# Fitting an antibody to a glycosyl transferase surface

How does a binder grip a surface where oily side chains, charged groups and backbone hydrogen bonds lie side by side? Burying the oily parts pays, but polar groups shut off from water need new partners. That is the problem posed by this site on a family 2 glycosyl transferase from Acetivibrio thermocellus.

Target sequence: MYDKPLVSVIIPTFNREKLLPKTIDSVINQTYENWELLIVDDKSTDDTKKVVMDYAKKDNRIKYLLNNGNKGPGAARNFGINNCNGKYIAFLDSDDQWLKNH

Starting antibody Fv: VH: QVQLLESGGKLVKPGGSLRLSCAASGFTFSNHFMIWIRQAPGKGLEWISYITSKGGRIIYADSLMGRFTISRDNAKNSLYLQMNSLRTEDTAVYYCARMEFVDIGAGELYLVISHWGQGTLVTVSS VL: DIVMTQSPLSLPVTPGEPASISCRSSQSLLHELIGNLLEWYLQKPGQSPQLLIYLVSNRFSGVPDRFSGSGSGTDFTLKISRVEAEDAGVYYCMQSYEYPETFGGGTKVEIK

Co-folded model of the target and the binder:
Amino acid sequence: MYDKPLVSVIIPTFNREKLLPKTIDSVINQTYENWELLIVDDKSTDDTKKVVMDYAKKDNRIKYLLNNGNKGPGAARNFGINNCNGKYIAFLDSDDQWLKNH
Amino acid sequence: QVQLLESGGKLVKPGGSLRLSCAASGFTFSNHFMIWIRQAPGKGLEWISYITSKGGRIIYADSLMGRFTISRDNAKNSLYLQMNSLRTEDTAVYYCARMEFVDIGAGELYLVISHWGQGTLVTVSS
Amino acid sequence: DIVMTQSPLSLPVTPGEPASISCRSSQSLLHELIGNLLEWYLQKPGQSPQLLIYLVSNRFSGVPDRFSGSGSGTDFTLKISRVEAEDAGVYYCMQSYEYPETFGGGTKVEIK
Repeated sequence: MYDKPLVSVIIPTFNREKLLPKTIDSVINQTYENWELLIVDDKSTDDTKKVVMDYAKKDNRIKYLLNNGNKGPGAARNFGINNCNGKYIAFLDSDDQWLKNH
Repeated sequence: QVQLLESGGKLVKPGGSLRLSCAASGFTFSNHFMIWIRQAPGKGLEWISYITSKGGRIIYADSLMGRFTISRDNAKNSLYLQMNSLRTEDTAVYYCARMEFVDIGAGELYLVISHWGQGTLVTVSS
Repeated sequence: DIVMTQSPLSLPVTPGEPASISCRSSQSLLHELIGNLLEWYLQKPGQSPQLLIYLVSNRFSGVPDRFSGSGSGTDFTLKISRVEAEDAGVYYCMQSYEYPETFGGGTKVEIK
């Protein structure tokens, strides 16, 4: 049970099968542990979904969401916001890293 | 315009039960976290419980000892508080409030309690 | 639970004069990712509370710039640079660092 606020990290992504693992690992390595990671897939055509699902099997804080609305990073961010559970939202680009103490 | 209307407050005896409702309008209810906060007569504010937009997370104040249950019906734009095993110290005005994310710079968002209803009075007395 | 202590309990103020309200927490409110998790609310007579300030110093939409917040760690201050009649009411600080989120006991600002 966490007494501290839940942090939602939202990663909008499109065709990032090769770049996502480094980005996801940077969130896993955060010193703050009470987070959820929502990877919002903007209708990728590569193995992006498979990469994310492999992570989600190993860590229940990681969730895959398919953006079934308007395409684009703004729409994907809004979809993440509307489906998150955290008190604080950080956005992270699918090719970026979340540093250890942000 | 954001409107929140609480209802169901009344006089109940200790040990009784009561369900409060909050009707929401003027915004997309299903996109907002909702919270109950109470204020005993002549006293300050007490946080009770909040529920996330889709109900995926619910947090209660420990002082409730499992007696209260928050719920929402997004199809009816309604928030609920089921109160059981009521005690005299539960006498208060109960506020329904909307939470929203505000932009705090650097592409980050933070959740605040932005709009409050007018409250409904619950009196627990013999 | 984090205890929030406000002072003064009551603050009579002449219109046009400044007002200052103190809020102290029983432990640091500094979150390593977010900042100091401290909010201010105003409850005007006969009304429900309204948000003034979030994260110590950020004014919520529609809040006049005569309201300002400062502080860090365990010590926080709300200032009103020139009090107006509409500013009368009870001011509450709130911490959102841990659950349950808790409020201070309130500071009643009265217009003389």

None of these binders has been made or assayed; structures and outcomes alike are computed. Numbering runs sequentially along each chain, and antibody residues are labelled heavy or light. Each variant is compared with the parent, the best design so far.

## The light and heavy chain loops

Following light E32Y and light L33S, how does binding compare with the parent's?

Result: It is predicted to be worse. Light Tyr32 still rests on target Tyr32 but lacks the glutamate's hydrogen bond to target Thr31. The small serine gives up leucine's packing against target Tyr32 and Trp98, and light His31 loses contacts too. Either change could be responsible.

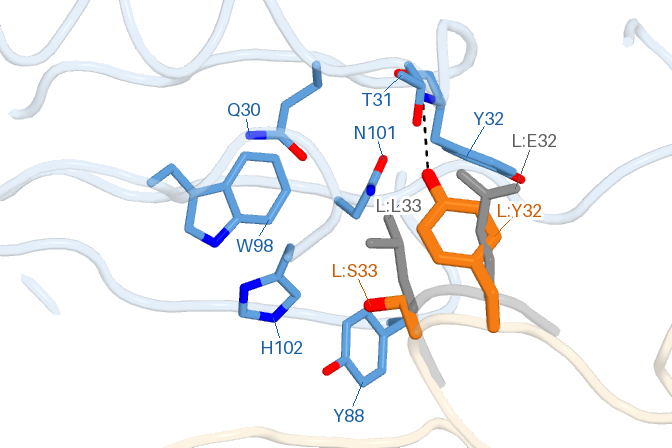
Light E32Y and L33S near target Thr31, Tyr32 and Trp98, with old side chains gray, new ones orange and target residues blue. Dashes in these pictures mark polar contacts in a single prediction; some don't hold up in repeat predictions, and the text doesn't count them.

Is there any binding benefit from heavy G107D?

Result: Yes, a predicted benefit. In CDR-H3, the third heavy binding loop, glycine only grazes the target. Aspartate forms a salt bridge with target Arg77, packs against target Phe91 and hydrogen-bonds to it backbone to backbone. Those additions plausibly explain the gain, and this variant becomes the parent.

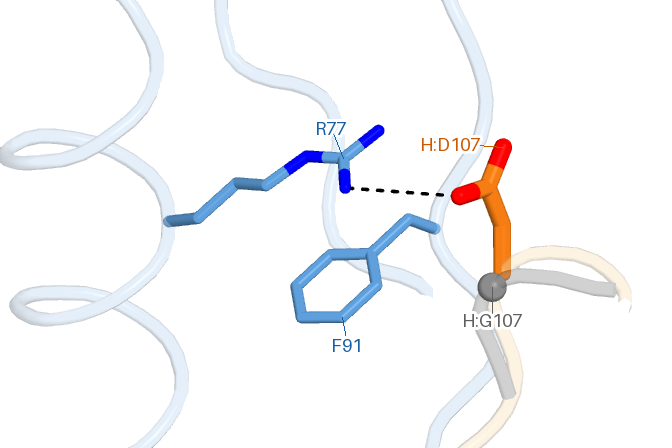
Heavy G107D beside target Arg77 and Phe91.

Would heavy E108K with heavy L109I impair recognition of the target?

Result: Yes, severely, in the prediction. Lysine trades glutamate's hydrogen bond and packing with target Tyr88 for contact with target Ala90. Isoleucine keeps leucine's partners, target Ile81, Ile89 and Phe91. The Tyr88 loss looks suspicious, but this pair cannot separate the causes.

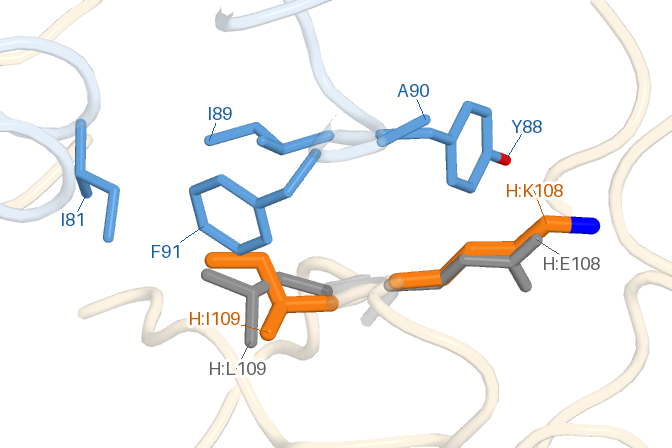
Heavy E108K and L109I among target Ile81, Tyr88, Ile89, Ala90 and Phe91.

How does a variant with heavy N31D and light E32Y compare with the parent?

Result: Its predicted binding is worse. Heavy Asp31 largely loses asparagine's contact with target Asn82. Light Tyr32 keeps the packing against target Tyr32 and this time hydrogen-bonds to target Thr31. Both variants containing E32Y fare worse, though neither isolates it.

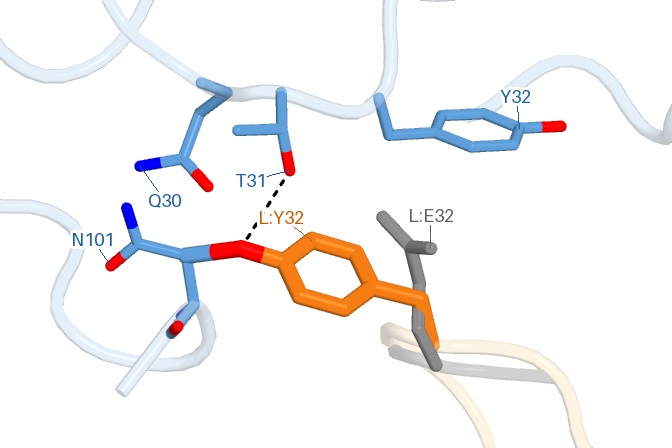
Light E32Y near target Thr31 and Tyr32.

## Around target Lys87 and the N-terminus

Does heavy L111R bring any binding benefit?

Result: No predicted benefit, and no harm. Arginine preserves leucine's packing and backbone pairing with target Lys87 and adds hydrogen bonds, including one to the backbone of target Gly86. Losses elsewhere, at target Asn82 and Cys84, may offset this. The parent stays.

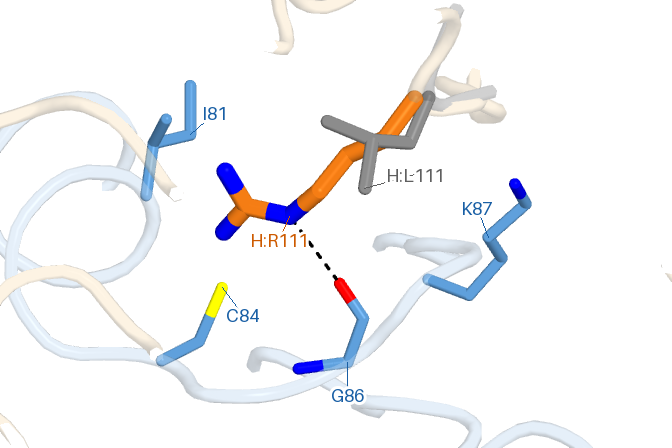
Heavy L111R beside target Gly86 and Lys87.

True or false: heavy A106P with heavy L111R would impair recognition.

Result: False; recognition is predicted to improve. Arginine makes the same contacts as in the previous variant, while neither alanine nor proline at heavy 106 steadily touches the target. Since L111R alone is neutral, the proline appears to matter, by itself or with the arginine. Its ring restricts the backbone and may help hold the loop in shape. Both changes enter the parent.

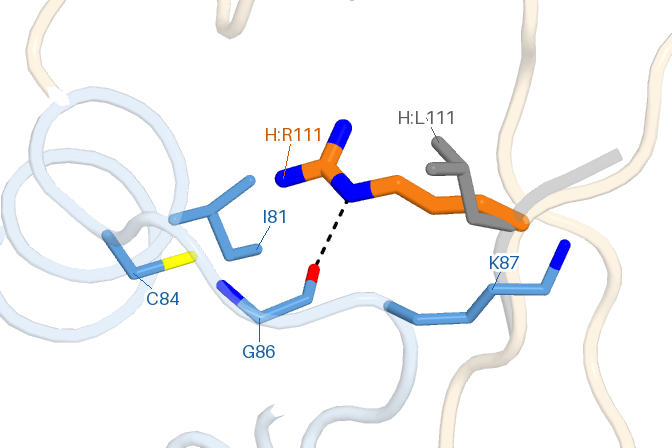
Heavy L111R with target Cys84, Gly86 and Lys87.

Following heavy Y110F, how does the binder compare with the parent?

Result: It is expected to bind comparably. Either ring packs against target Lys87, suggesting that the tyrosine hydroxyl is dispensable. The parent keeps tyrosine.

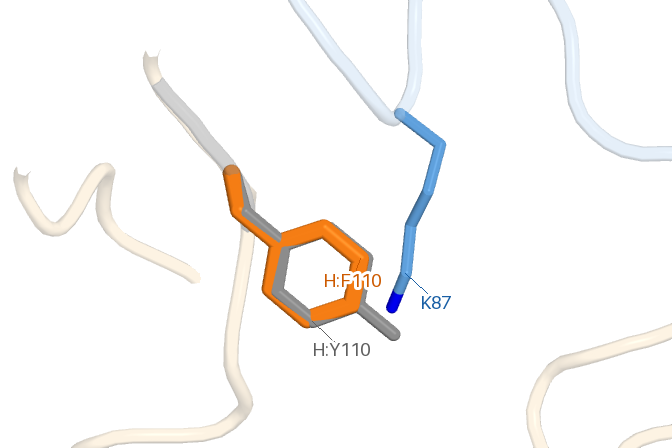
Heavy Y110F against target Lys87.

Any binding benefit from light E98Q?

Result: Neither gain nor loss is predicted. In CDR-L3, glutamate only brushes target Asp3 and Lys4, while neutral glutamine packs against target Tyr2. The charge seems to matter little here, and the change is not kept.

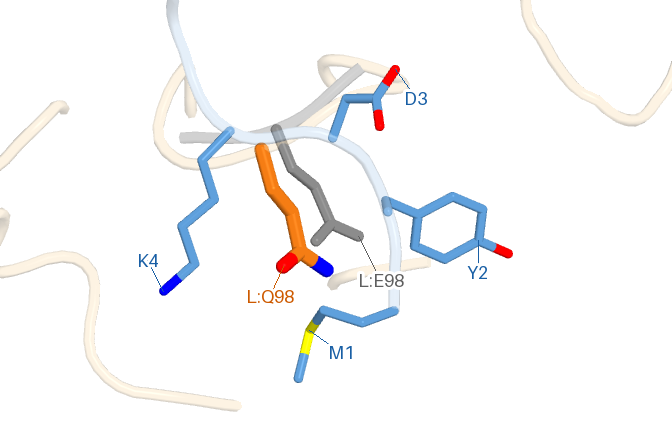
Light E98Q near target Tyr2, Asp3 and Lys4.

Would heavy F33W impair recognition?

Result: No, modelled recognition holds steady. The larger ring extends this CDR-H1 residue's contact from target Asn85 to Gly86 and Lys87. However, heavy Thr52 loses its hold on target Asn85, so the extra surface may simply replace a neighbor's contribution. Phenylalanine stays.

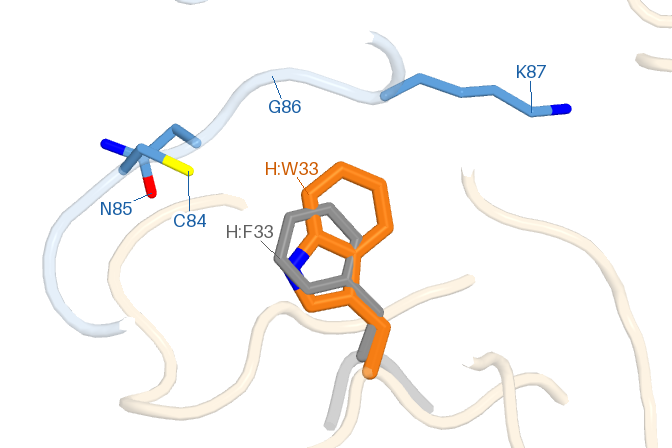
Heavy F33W beside target Asn85, Gly86 and Lys87.

## CDR-L1 and target Tyr32

How does light L33K compare with the parent?

Result: It is predicted to bind worse. Leucine nestles against target Val7, Tyr32 and Trp98. Lysine keeps the aromatic contacts and gains a hydrogen bond to target Gln30, but loses Val7. A charged side chain probably suits this oily patch poorly, which is consistent with the earlier variant carrying polar serine.

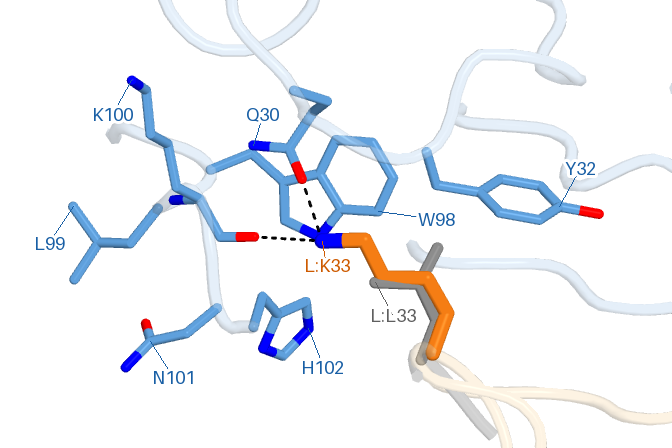
Light L33K near target Gln30, Tyr32 and Trp98.

Is there a binding benefit from light H31G?

Result: None; it is a large predicted liability. Histidine packs against target Pro5 and Tyr32 and hydrogen-bonds to the latter. Glycine makes no lasting contact, and neighboring light Glu32 loses its bond to target Thr31. The ring likely both fills this space and steadies the loop.

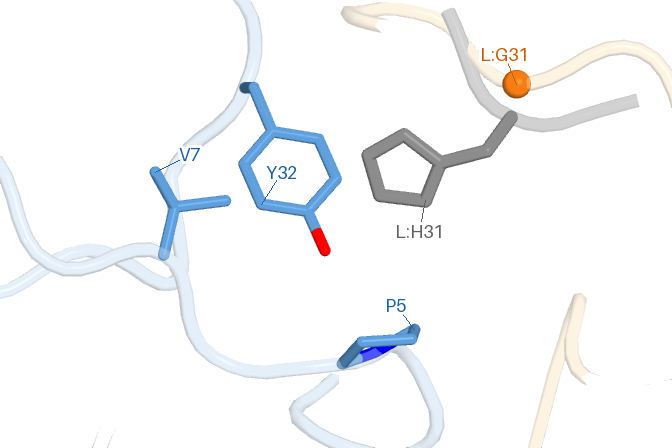
Light H31G near target Pro5, Val7 and Tyr32.

## CDR-H3 along the target strand

True or false: heavy E108I would impair recognition.

Result: True, with a large predicted loss. Isoleucine cannot reproduce glutamate's hydrogen bond to target Tyr88 and merely grazes target Ile89. Heavy Ile104 also lets go of Tyr88, and heavy Arg111 loses its backbone pairing with target Lys87. With the earlier lysine variant, this suggests that glutamate helps position the whole loop.

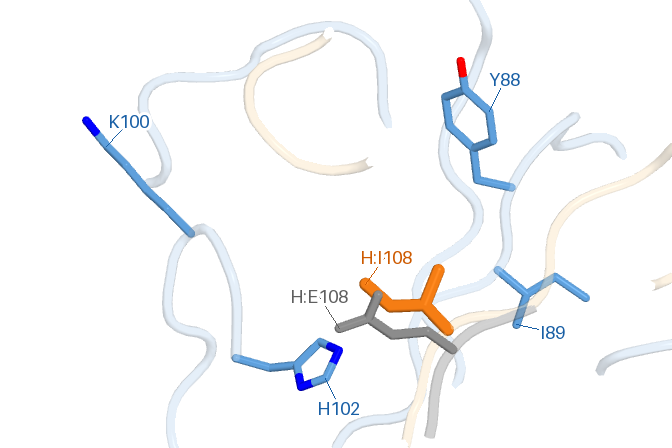
Heavy E108I near target Tyr88 and Ile89.

Following heavy D107G, how does the binder compare with the parent?

Result: Predicted binding is about the same. Restoring glycine removes the salt bridge to target Arg77 and the packing against target Phe91, yet the backbone hydrogen bond to Phe91 survives. Perhaps that bond accounts for much of the earlier gain, and the proline-containing loop now holds it without aspartate. The parent retains aspartate.

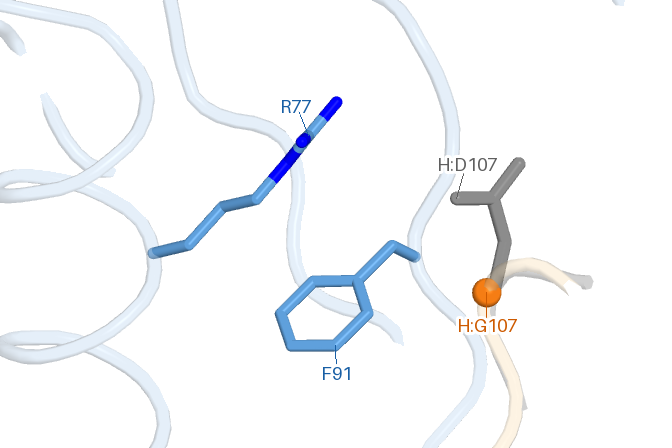
Heavy D107G beside target Arg77 and Phe91.

Any binding benefit from heavy F101D?

Result: No benefit and no harm are predicted. Phenylalanine lies against target Ile81 and Ile89, whereas aspartate scarcely reaches Ile81. Heavy Asn31 and Lys54 regain contact with target Asn82, which may compensate. The ring appears dispensable, but the change is not adopted.

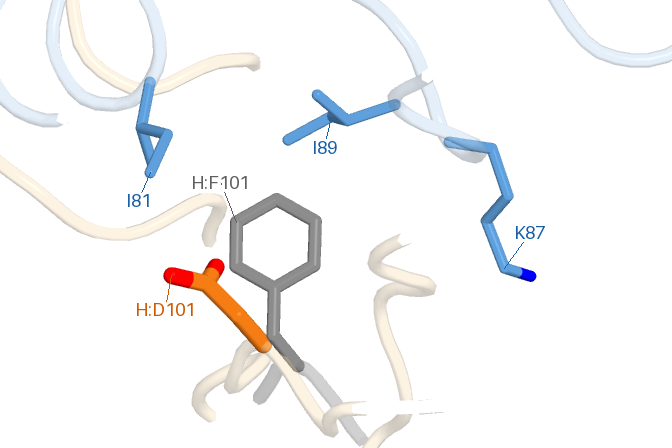
Heavy F101D near target Ile81 and Ile89.

Would heavy L109I on its own impair recognition?

Result: Yes, recognition is predicted to suffer. Isoleucine retains the backbone bond to target Ile89 and contact with Phe91, but loses leucine's packing against Ile81 and Ile89. Branching nearer the backbone may fit this patch less well. Those contacts survive in the earlier paired variant, so that explanation is tentative.

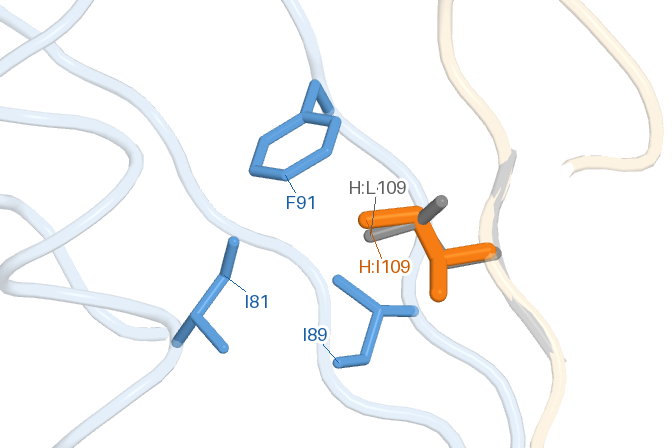
Heavy L109I among target Ile81, Ile89 and Phe91.

## The light chain near target Lys4

How does light H31E compare with the parent?

Result: Its computed binding is far worse. Glutamate gains a salt bridge to target Lys4 and still touches target Tyr32, but forfeits histidine's hydrogen bond there and its packing on target Pro5. As with glycine, light Glu32 loses its bond to target Thr31. A charge pair seems a poor substitute for the ring's fit.

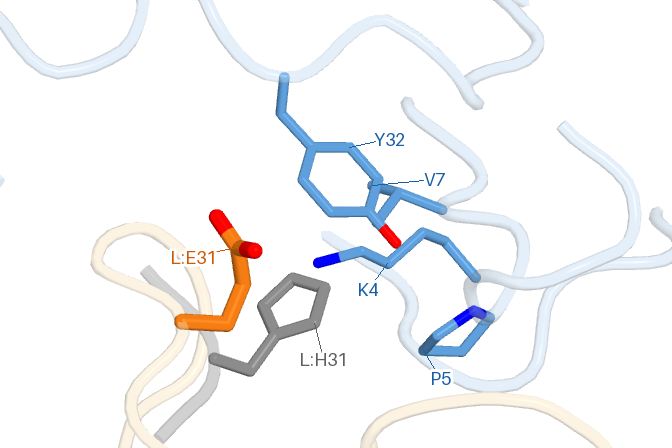
Light H31E near target Lys4, Pro5 and Tyr32.

Does light Y97F offer any binding benefit?

Result: The prediction shows no benefit and no harm. The ring stays against target Lys4 while the hydrogen bond to it disappears. That bond may be worth little because water can replace it. Tyrosine remains in the parent.

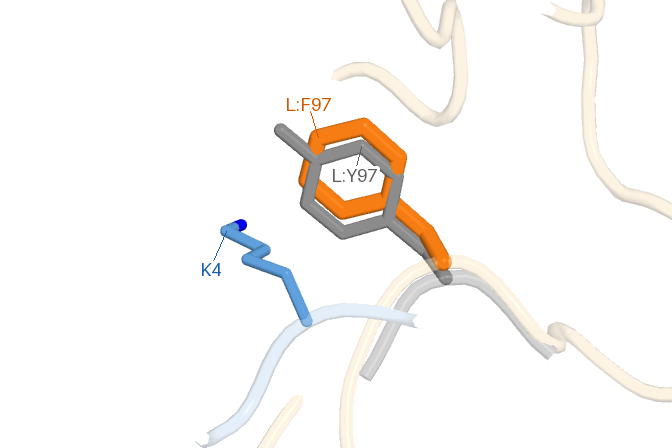
Light Y97F against target Lys4.

## The patch at target Ile81 and Ile89

True or false: heavy F101M would impair recognition.

Result: False; modelled recognition improves. Methionine touches the same target residues as phenylalanine, Ile81 and Ile89, while heavy Tyr110 gains contact with target Tyr88. The contacts do not clearly explain the gain. Since aspartate is tolerated too, a slimmer, flexible side chain may let the loop settle while still covering the patch. This change is kept.

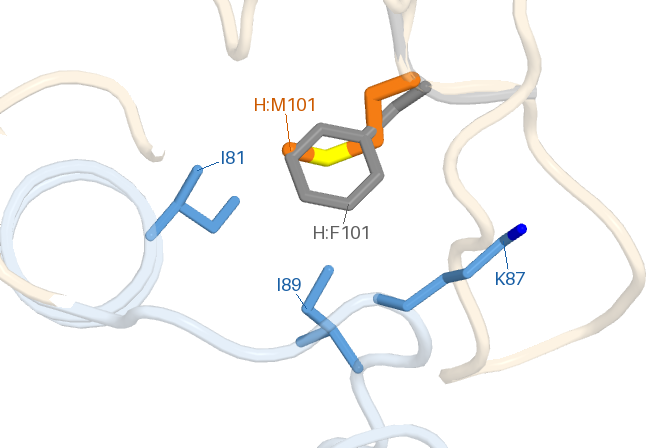
Heavy F101M against target Ile81 and Ile89.

## What this target wants

The best design carries heavy F101M, A106P, G107D and L111R, with the light chain unchanged. It is predicted to bind far better than the starting antibody, and its modelled interface is a confident one.

Final sequence: VH: QVQLLESGGKLVKPGGSLRLSCAASGFTFSNHFMIWIRQAPGKGLEWISYITSKGGRIIYADSLMGRFTISRDNAKNSLYLQMNSLRTEDTAVYYCARMEMVDIGPDELYRVISHWGQGTLVTVSS VL: DIVMTQSPLSLPVTPGEPASISCRSSQSLLHELIGNLLEWYLQKPGQSPQLLIYLVSNRFSGVPDRFSGSGSGTDFTLKISRVEAEDAGVYYCMQSYEYPETFGGGTKVEIK

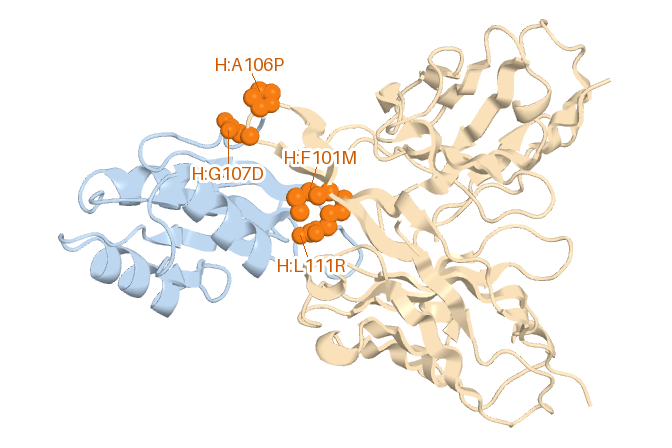
The final complex, with the target pale blue, the binder pale orange and side chains that differ from the start as orange spheres.

The predictions favor a CDR-H3 that pairs its backbone with target Lys87, Ile89 and Phe91. Heavy 108 wants glutamate to engage target Tyr88, and heavy 109 wants leucine against target Ile81, Ile89 and Phe91. Methionine is the best residue tried at heavy 101, and proline at heavy 106 is favored alongside heavy Arg111. Aspartate at heavy 107 pairs with target Arg77, though it becomes optional in that proline-containing loop.

On the light chain, the predictions favor histidine at 31 and hydrophobic leucine at 33, both against target Tyr32, and give no reason to replace light Glu32. There is more freedom at heavy 33 and 110 and light 97, where the aromatic swaps tried are neutral, and at light 98.

The changes to avoid are those that remove the light His31 ring, put charge at light 33, replace heavy Glu108 or shift the branching of heavy Leu109. In these models, a new salt bridge or hydrogen bond does not make up for disturbing those positions.